User: I have an antibody Fv, a paired VH and VL, aimed at a lipoprotein from Acidicapsa. The target sequence may be only one domain of the protein. Numbering is sequential along each chain.
Target: MSGCPEMTFEGLSAEKYASLLDAAQAQGLQLTGDAGSTSYQGMDFTWNYDQASGTLTIHCAEKPFFVPCNMIEQKIRALLG
Starting VH and VL: VH: EVQLVESGGGLVQPGGSLRLSCAASEFTISNSILSWVRQAPGKGLEWVSVINSDGRKFYADSVKGRFTISRDNSKNTLYLQMNSLRAEDTGVYYCARDQIFTFAYWGQGTLVTVSS VL: DIQMTQSPSSLSASVGDRVTITCQASQDIRKVQNWYQQKPGKAPKLLIFDTSKLQTGVPSRFSASGSGTDFTFTISSLQPEDIATYYCHQFRSRSITFGQGTRLEIK

This is the structural model for those sequences.
């Protein structure tokens, strides 16, 4: 079983990060705070947002074998707008 | 409304071949993860095969080397080519679409009977 | 391969009864588990995903819980339209399997 390489998103203001959390929660993900872990439909995510640098890192540590990593990345980028 | 409609089932002798089709509407199959799931008479559900959005294909051990999943994006249609059919392949074959990695949309199924 | 074992294989209950079905995984599947309903002659219908989340349009009398290897599905007050076979389903990592099904009938 393999996950995906860690993803890094830069230039995220606190306002943009808050918008990402709202968009994710509207999709049914339960996300709070600047860092954590969550599971959603067979995918395990950890994330960390550093407000000082505006850097968000996201790691999908486990996923179903049939889900491509680029599909996961594309969905995250769509949420960032 | 998302719809999936299977066709191509029928009666076939052991060792024979059959191609199933699953016509999709209201979504584009090239951007989707699609599976075939079968059900023998009076038995439970069994996953058969999946094709993901990047075109990679996966099969249950029971059908590897005999079945081929494919799609034709211009016809928005998923296929299952079944070769070297055996009696244990008898069942209703459903196509199913993930709604974010679950089987949320199912077709009505098409019956395949492998019998002498 | 991760096997899913449902209990009971069949049951009869009266309208209004509380019905409980269990599913046991042969390995830890965390919460990567769904429940489906299949009425006679029909395709399966997703009821519950991610162990406990109700799919849109599913009545609130349906609920489920669990984690790891032990999962429970409950109908709080059985209705006549709930006659069906119920399947648990897991798709953790490199495995996709269904339970053998639980056939539910009305007395």
């Amino acid at each position: 079983m393999s996950g995906c390489p860690e993803m890094t998103f830069e230039g995220l203001s606190a306002e943009k990060y808050a918008s990402l959390l709202d968009a994710a929660q509207a999709q049914g993900l339960q996300l709070t705070g600047d860092a954590g872990s969550t599971s959603y439909q067979g995918m395990d995510f950890t994330w960390n947002y550093d407000q000082a640098s505006g850097t968000l890192t996201i790691h999908c540590a486990e996923k179903p074998f049939f889900v491509p990593c680029n599909m996961i990345e594309q969905k995250i980028r769509a949420l960032l707008g | 409304e998302v719809q999936l409609v299977e066709s191509g089932g029928g009666l076939v002798q052991p060792g024979g071949s059959l191609r199933l089709s699953c016509a999709a509407s209201e979504f584009t199959i090239s951007n989707s993860i699609l599976s075939w799931v079968r059900q023998a008479p009076g038995k439970g559900l069994e996953w058969v095969s999946v094709i993901n959005s990047d075109g990679r294909k996966f099969y249950a051990d029971s059908v590897k080397g005999r079945f081929t999943i494919s799609r034709d994006n211009s016809k928005n249609t998923l296929y299952l080519q079944m070769n070297s059919l055996r009696a244990e392949d008898t069942g209703v074959y459903y196509c199913a679409r993930d709604q974010i990695f679950t089987f949320a949309y199912w077709g009505q199924g098409t019956l395949v009977t492998v019998s002498s | 391969d991760i096997q899913m074992t449902q209990s009971p294989s069949s049951l009869s209950a009266s309208v209004g009864d509380r019905v409980t079905i269990t599913c046991q995984a042969s390995q830890d599947i965390r919460k990567v588990q769904n429940w489906y309903q299949q009425k006679p002659g029909k395709a399966p219908k997703l009821l519950i995903f991610d162990t406990s989340k109700l799919q849109t349009g599913v009545p609130s009398r349906f609920s489920a819980s669990g984690s790891g290897t032990d999962f429970t599905f409950t109908i709080s007050s059985l209705q006549p339209e709930d006659i069906a076979t119920y399947y648990c389903h897991q798709f953790r990592s490199r495995s996709i399997t269904f339970g053998q099904g639980t056939r539910l009938e009305i007395k």
What does the binding site look like?

Model: Everything here, structures and binding outcomes alike, is estimated by computation from predicted interfaces; none of it has been measured. In the model, the centre of the site is a greasy loop on the target, Pro64 to Pro68, with Phe65 and Phe66 most prominent. Met71, on a neighbouring helix, extends that surface. To one side lie target Tyr40 and Gln41, which are more polar, and beyond them the acidic pair Asp44 and Glu62. The starting VH covers the greasy part with Ile33, Trp47, Val50, Phe58 and Phe101. The VL adds Phe91 and Ile96 there, and sets Arg30 and Arg92 against the acids.

User: Start with VH Phe58, in CDR-H2. What does Phe58 to Tyr do?

Model: Predicted binding is unchanged, so the starting design remains the running best. Phe58 lies against target Phe65 and Phe66, and Tyr58 does the same. Tyr keeps the aromatic ring and adds a hydroxyl, which probably explains why the contact survives. The hydroxyl makes no hydrogen bond in this model.

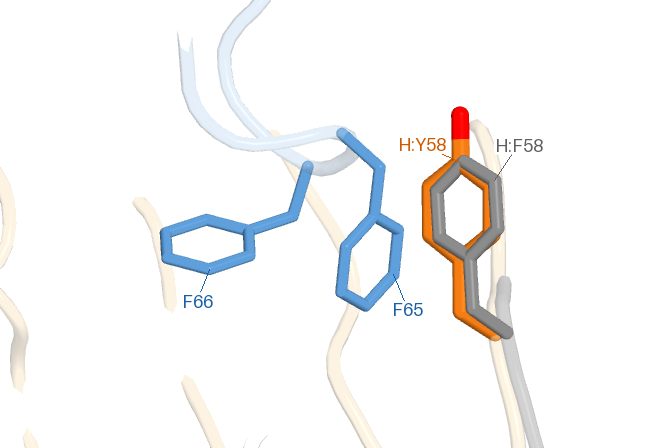
VH Phe58 to Tyr, with the old side chain in gray, the new one in orange and target Phe65 and Phe66 in blue. Here and below, any dashes link polar atoms that lie close in one sampled model; some don't hold up in repeat predictions, and the text doesn't count them.

User: Next, CDR-H3. VH Ile100 sits over target Tyr40 and Gln41. What about Ile100 to Asp?

Model: Predicted binding is improved, and this design becomes the running best. Ile100 rests its side chain on Tyr40 and Gln41, while its backbone hydrogen-bonds to Gln41. Asp100 keeps the backbone bond but gives up the side-chain packing. Nearby, VL Phe49 now packs against Gln41, and the backbone of VL Asp50 gains a hydrogen bond to it. A plausible reason is that a charged side chain is more at home than a greasy one beside polar Gln41.

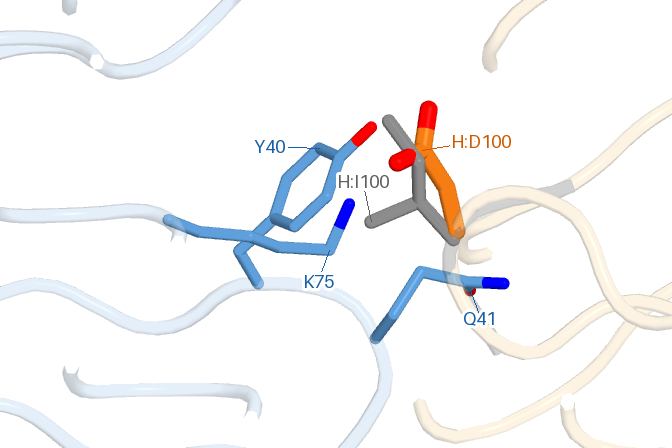
VH Ile100 to Asp, with target Tyr40, Gln41 and Lys75.

User: Keeping Asp100, what if two aromatics change together: VH Phe58 to Val and VL Phe49 to Asn?

Model: Predicted binding is greatly reduced, and the running best stands. Before the changes, Phe58 covers target Phe65 and Phe66, and Phe49 lies on Tyr40 and Gln41. Afterwards the model settles on no reliable placement, so there are no new contacts to compare. Losing two aromatic rings at once probably removes too much packing surface, but this design can't say which loss matters more.

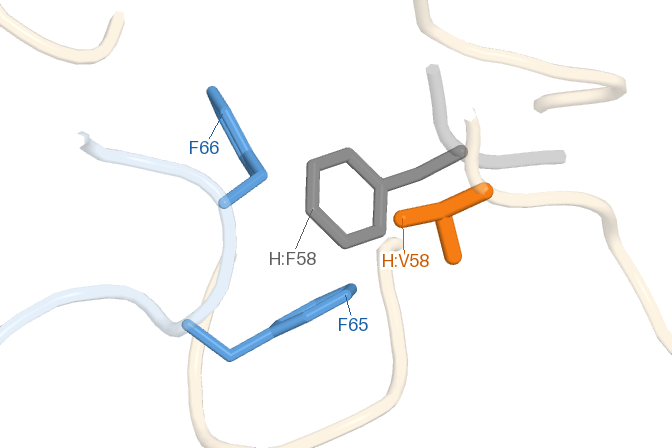
VH Phe58 to Val, with target Phe65 and Phe66.

User: Now two VL changes: Lys53 to Asn in CDR-L2 and Phe91 to Tyr in CDR-L3.

Model: Predicted binding is reduced, so neither change is kept. Tyr91 still reaches Phe91's partners, target Gln41, Pro64 and Phe66. Lys53 only grazes Gly28 and Tyr40, and the shorter Asn53 has no lasting contact. The contacts of VL Phe49 and of the Asp50 backbone with Gln41 disappear too. The weakening of the Gln41 side may be what costs the design, though the two changes can't be separated.

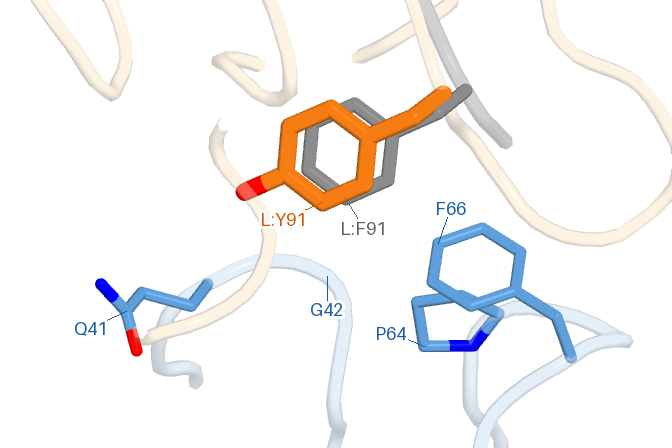
VL Phe91 to Tyr, with target Gln41, Gly42, Pro64 and Phe66.

User: What if VL Phe91 alone becomes Asp?

Model: Predicted binding is greatly reduced, and the running best is the same as before. Phe91 fits against Gln41, Pro64 and Phe66 on the target; with Asp91, the model finds no dependable binding arrangement. The likely reason is that a negative charge is poorly suited to a spot lined by proline and phenylalanine.

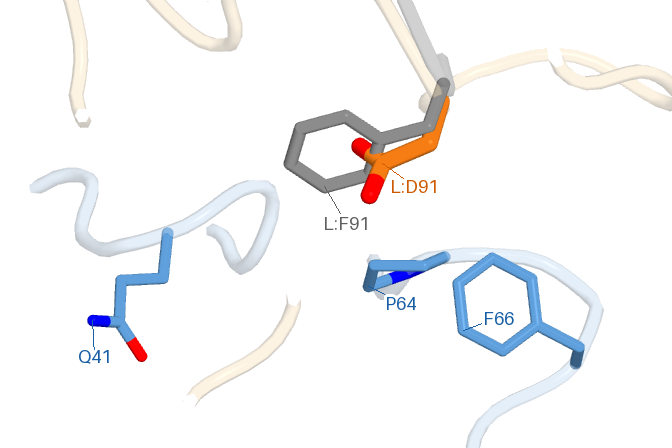
VL Phe91 to Asp, with target Gln41, Pro64 and Phe66.

User: Back to the VH, with Ile33 to Asp in CDR-H1 and Phe58 to Ser in CDR-H2.

Model: Predicted binding is greatly reduced, and both changes are dropped. Ile33 sits on target Phe66, Val67 and Met71, while Phe58 covers Phe65 and Phe66. With Asp33 and Ser58 the predicted complex is no longer trustworthy. Both replacements are small and polar where the target is greasy, a probable cause, but their shares of the loss are unknown.

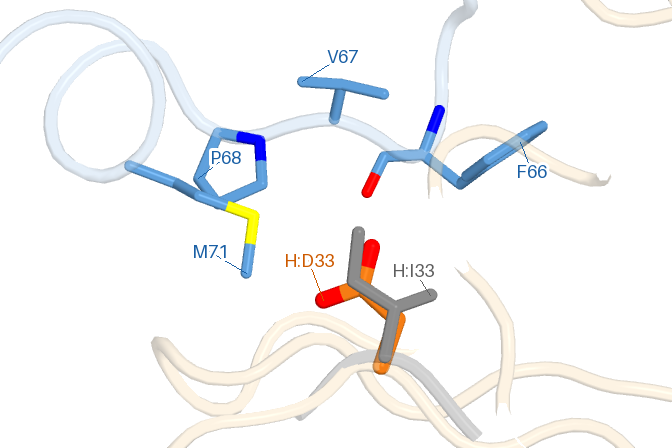
VH Ile33 to Asp, laid onto the earlier design's pose, with target Phe66, Val67, Pro68 and Met71.

User: Would an uncharged polar residue do at VL 91? Try Phe91 to Gln.

Model: Predicted binding is greatly reduced, and Phe91 stays. Once more the model gives no reliable pose, so the packing on Gln41, Pro64 and Phe66 has no counterpart to compare. Gln carries no charge, so charge alone can't be the whole problem; the loss of a greasy aromatic side chain probably matters as well.

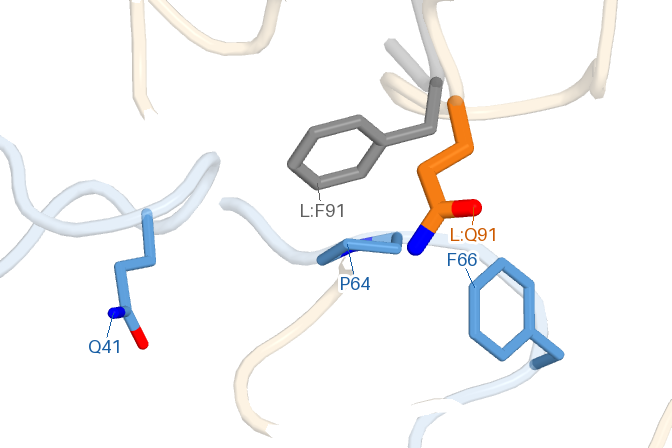
VL Phe91 to Gln, with target Gln41, Pro64 and Phe66.

User: Turn to the acidic side: VL Arg30 to Ser in CDR-L1, together with Arg92 to Tyr in CDR-L3.

Model: Predicted binding is reduced, and both arginines are retained. Arg30 forms salt bridges with target Asp44 and Glu62, and Arg92 forms one with Glu62. Ser30 has no steady contact, and Tyr92 leans on Met1 instead. VH Asp100 gains a salt bridge with target Lys75, but that doesn't rescue the design. Removing two positive charges that face two acids is the likely cost, without showing which arginine counts more.

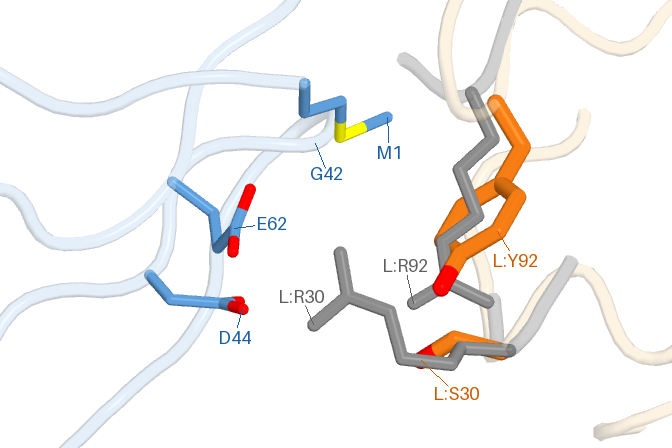
VL Arg30 to Ser and Arg92 to Tyr, with target Met1, Gly42, Asp44 and Glu62.

User: At the tip of CDR-H2, what about VH Ser53 to Thr with Asp54 to Tyr?

Model: Predicted binding is unchanged, so the running best isn't replaced. Asp54 touches target Pro68; Tyr54 keeps that contact and adds packing and a hydrogen bond to Asn70. Thr53, like Ser53, makes only loose contact. VH Asp100 also picks up a hydrogen bond to Tyr40 and a salt bridge with Lys75. The contacts don't explain why these additions bring no predicted gain.

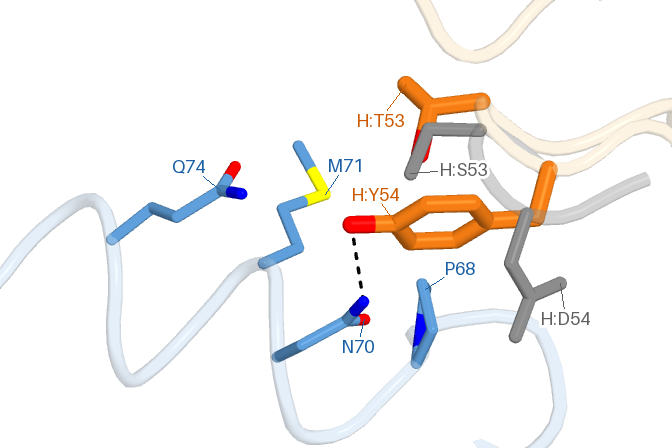
VH Ser53 to Thr and Asp54 to Tyr, with target Pro68, Asn70, Met71 and Gln74.

User: Next, VH Asp98 to Tyr in CDR-H3, paired with VL Ser93 to Gly in CDR-L3.

Model: Predicted binding is improved, and the running best now carries Tyr98 and Gly93 as well as Asp100. Asp98 has only a glancing contact with target Phe66, whereas Tyr98 packs against Phe66, Val67 and Met71. Gly93, like Ser93, contributes little. VH Phe101 gains packing on Tyr40 and a backbone hydrogen bond to Gln41, while the backbone bond from Asp100 is lost. Swapping an acid for an aromatic on this greasy patch is a reasonable explanation, but Gly93's part isn't isolated.

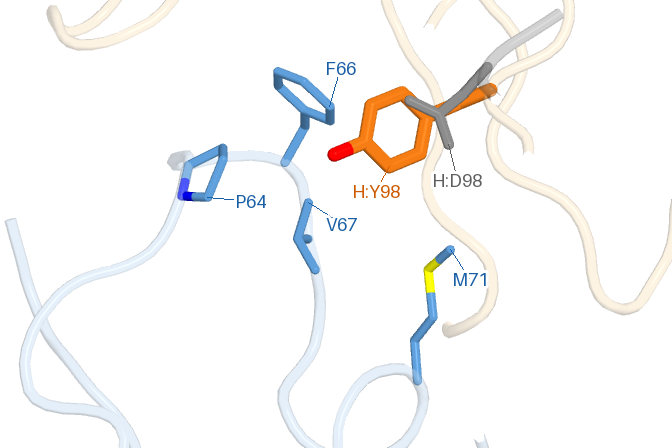
VH Asp98 to Tyr, with target Pro64, Phe66, Val67 and Met71.

User: On that background, try VH Val50 to Asp and Phe101 to Ile.

Model: Predicted binding is reduced, and both original residues stay. Val50 packs on target Phe65 and Phe66; Asp50 merely brushes Phe66. Phe101 spans Tyr40, Gln41, Met43, Met71 and Lys75, while Ile101 reaches only Gln41, Met43 and Val67, keeping its backbone bond to Gln41. Tyr98 also loses Val67 and Met71. An acid facing phenylalanines and a smaller side chain at 101 could each contribute; the pair can't be split.

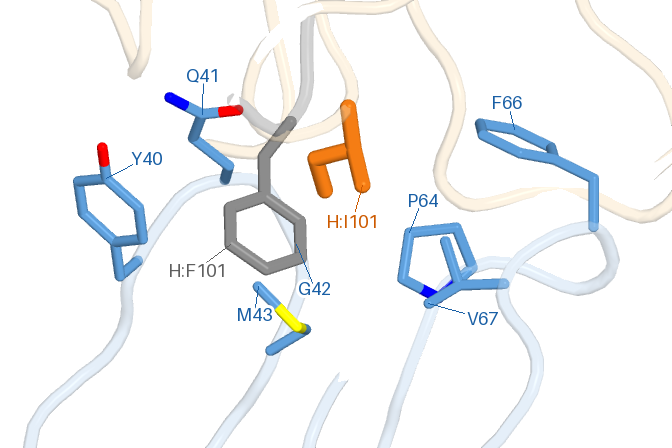
VH Phe101 to Ile, with target Tyr40, Gln41, Gly42, Met43, Pro64, Phe66 and Val67.

User: Does VL Phe91 to Asp fare differently on this newer background?

Model: Predicted binding is reduced again, though less severely than before, and Phe91 remains. This time the model holds a pose: Asp91 still meets target Pro64 and Phe66 but loses Gln41. VH Phe101 also loses its packing on Tyr40 and its backbone bond to Gln41. The same inference fits: an acid is a poor match for this greasy surface, even when the rest of the interface holds together.

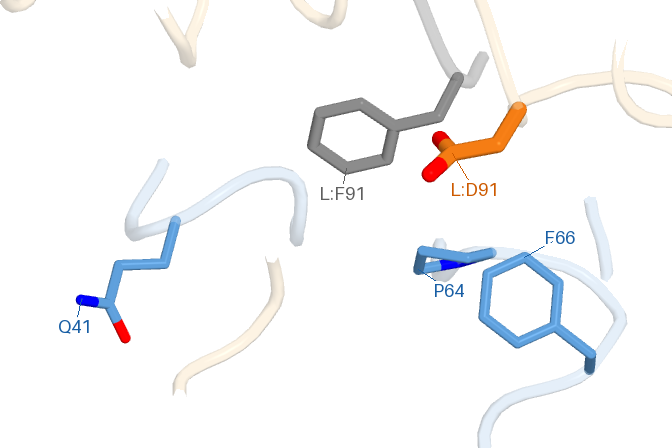
VL Phe91 to Asp on the newer background, with target Gln41, Pro64 and Phe66.

User: What about VL Phe49 to Met, a framework position, along with Ser95 to Gly in CDR-L3?

Model: Predicted binding is unchanged, and the running best keeps Phe49 and Ser95. Met49 packs on target Tyr40 and Gln41 just as Phe49 does, and residue 95 stays at the margin near Phe65 either way. Met is also large and greasy, which probably lets it stand in for Phe.

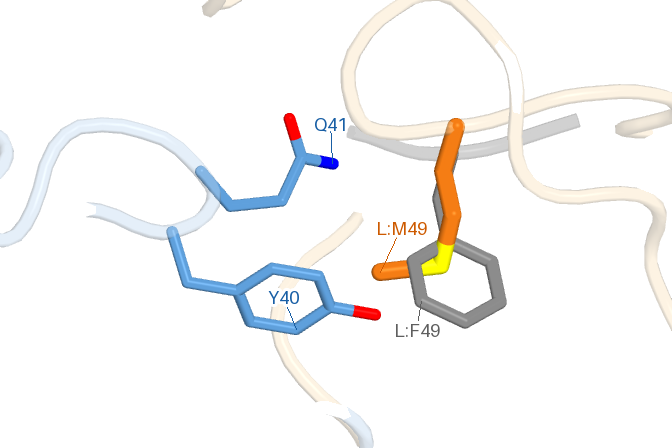
VL Phe49 to Met, with target Tyr40 and Gln41.

User: And VH Thr102 to Val with VL Lys31 to Thr?

Model: Predicted binding is unchanged, so neither change is carried forward. Thr102 and Val102 both make slight contact with target Gln41, and VL residue 31 has no steady contact in either form. With so little riding on these side chains, a flat result is unsurprising.

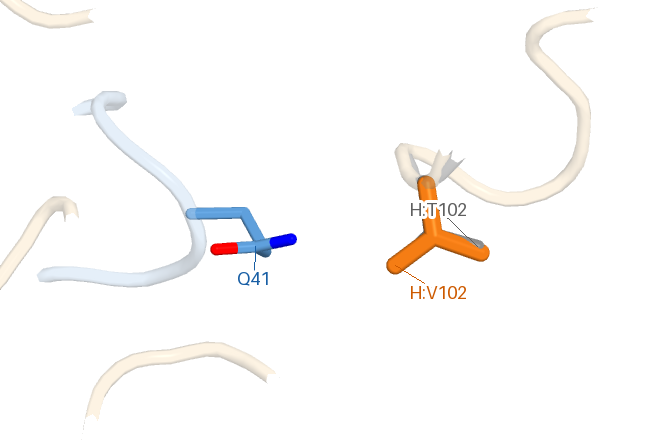
VH Thr102 to Val, with target Gln41.

User: Now VL Arg92 to Tyr, without touching Arg30.

Model: Predicted binding is unchanged, and Arg92 stays in the running best. Its salt bridge with target Glu62 gives way to a faint contact from Tyr92. Arg30 is still present to face the acids, which may be why the loss is tolerated. This hints that Arg30 matters more in the earlier double change, but the backgrounds differ, so it isn't proof.

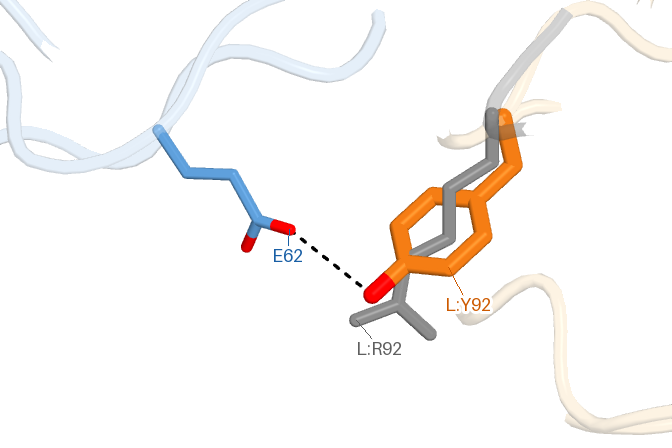
VL Arg92 to Tyr, with target Glu62.

User: What does VH Ile29 to Val do in CDR-H1?

Model: Predicted binding is unchanged, and Ile29 stays. Neither side chain has a steady contact with the target, and the two are similar in character, so little difference would be expected.

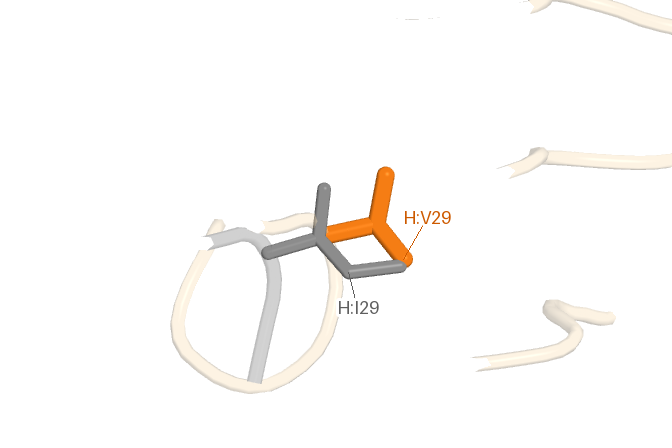
VH Ile29 to Val, with no target residue close enough to be drawn.

User: Return to VH Phe58 to Tyr, this time with VL Val32 to Ala in CDR-L1.

Model: Predicted binding is improved, and both changes join the running best. Tyr58 still packs on target Phe65 and Phe66, and its side chain now hydrogen-bonds to the backbone of Phe65. Ala32 has less contact with Gly42 than Val32 had. Arg92 gains a salt bridge with Asp44, while Arg30 loses its one with Glu62 and VH Ile33 lets go of Val67 and Met71. The new hydrogen bond may help, but Tyr58 alone makes no difference on the starting design, and Ala32 is never tested by itself.

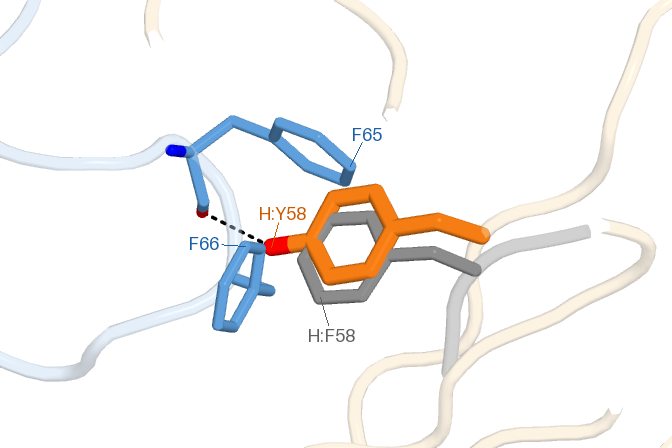
VH Phe58 to Tyr on the later background, with target Phe65 and Phe66.

User: So which design is best overall, and how far has it come?

Model: That last design is the best overall. It carries Tyr58, Tyr98 and Asp100 in the VH, and Ala32 and Gly93 in the VL. Its predicted binding is greatly improved over the start.
Final VH and VL: VH: EVQLVESGGGLVQPGGSLRLSCAASEFTISNSILSWVRQAPGKGLEWVSVINSDGRKYYADSVKGRFTISRDNSKNTLYLQMNSLRAEDTGVYYCARYQDFTFAYWGQGTLVTVSS VL: DIQMTQSPSSLSASVGDRVTITCQASQDIRKAQNWYQQKPGKAPKLLIFDTSKLQTGVPSRFSASGSGTDFTFTISSLQPEDIATYYCHQFRGRSITFGQGTRLEIK

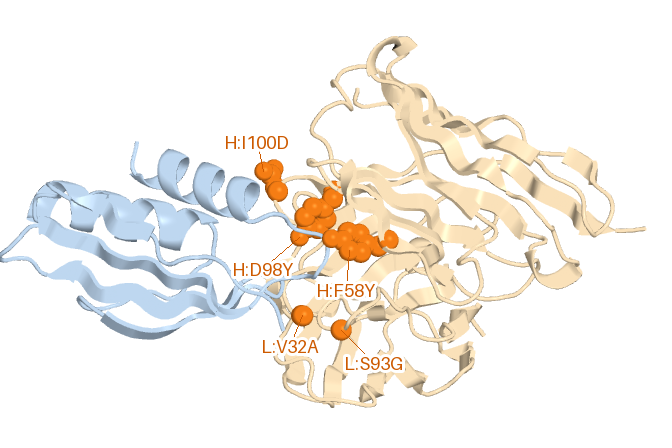
The whole final complex, with the target in pale blue, the binder in pale orange and the side chains that differ from the start as orange spheres.

User: What, then, does this target want from a binder?

Model: The predictions favor a broad greasy and aromatic surface over target Phe65, Phe66 and Met71, with polar and charged groups kept to the edges. VL 91 is the clearest case: Phe is favored, while Asp and Gln, each tested alone, are costly. Tyr91 keeps the contacts, but its only test is clouded by Lys53 to Asn.

At VH 58 an aromatic suits Phe65 and Phe66, and Tyr can add a hydrogen bond. Tyr at VH 98 and Phe at VH 101 extend the packing, and greasy residues at VH 33 and 50 fit the same surface. The evidence at these four positions, and against Val or Ser at 58, comes from paired changes, so it is suggestive only. VL 49 seems to want a large greasy side chain, Phe or Met, against Tyr40 and Gln41.

Toward the edge, Asp is favored over Ile at VH 100, beside Gln41. Positive charge at VL 30 suits Asp44 and Glu62, while VL 92 tolerates Tyr when Arg30 is present. The main thing to avoid is placing acids or small polar residues against the phenylalanines. An added contact is no guarantee either: Tyr54 gains a hydrogen bond to Asn70 with no predicted benefit.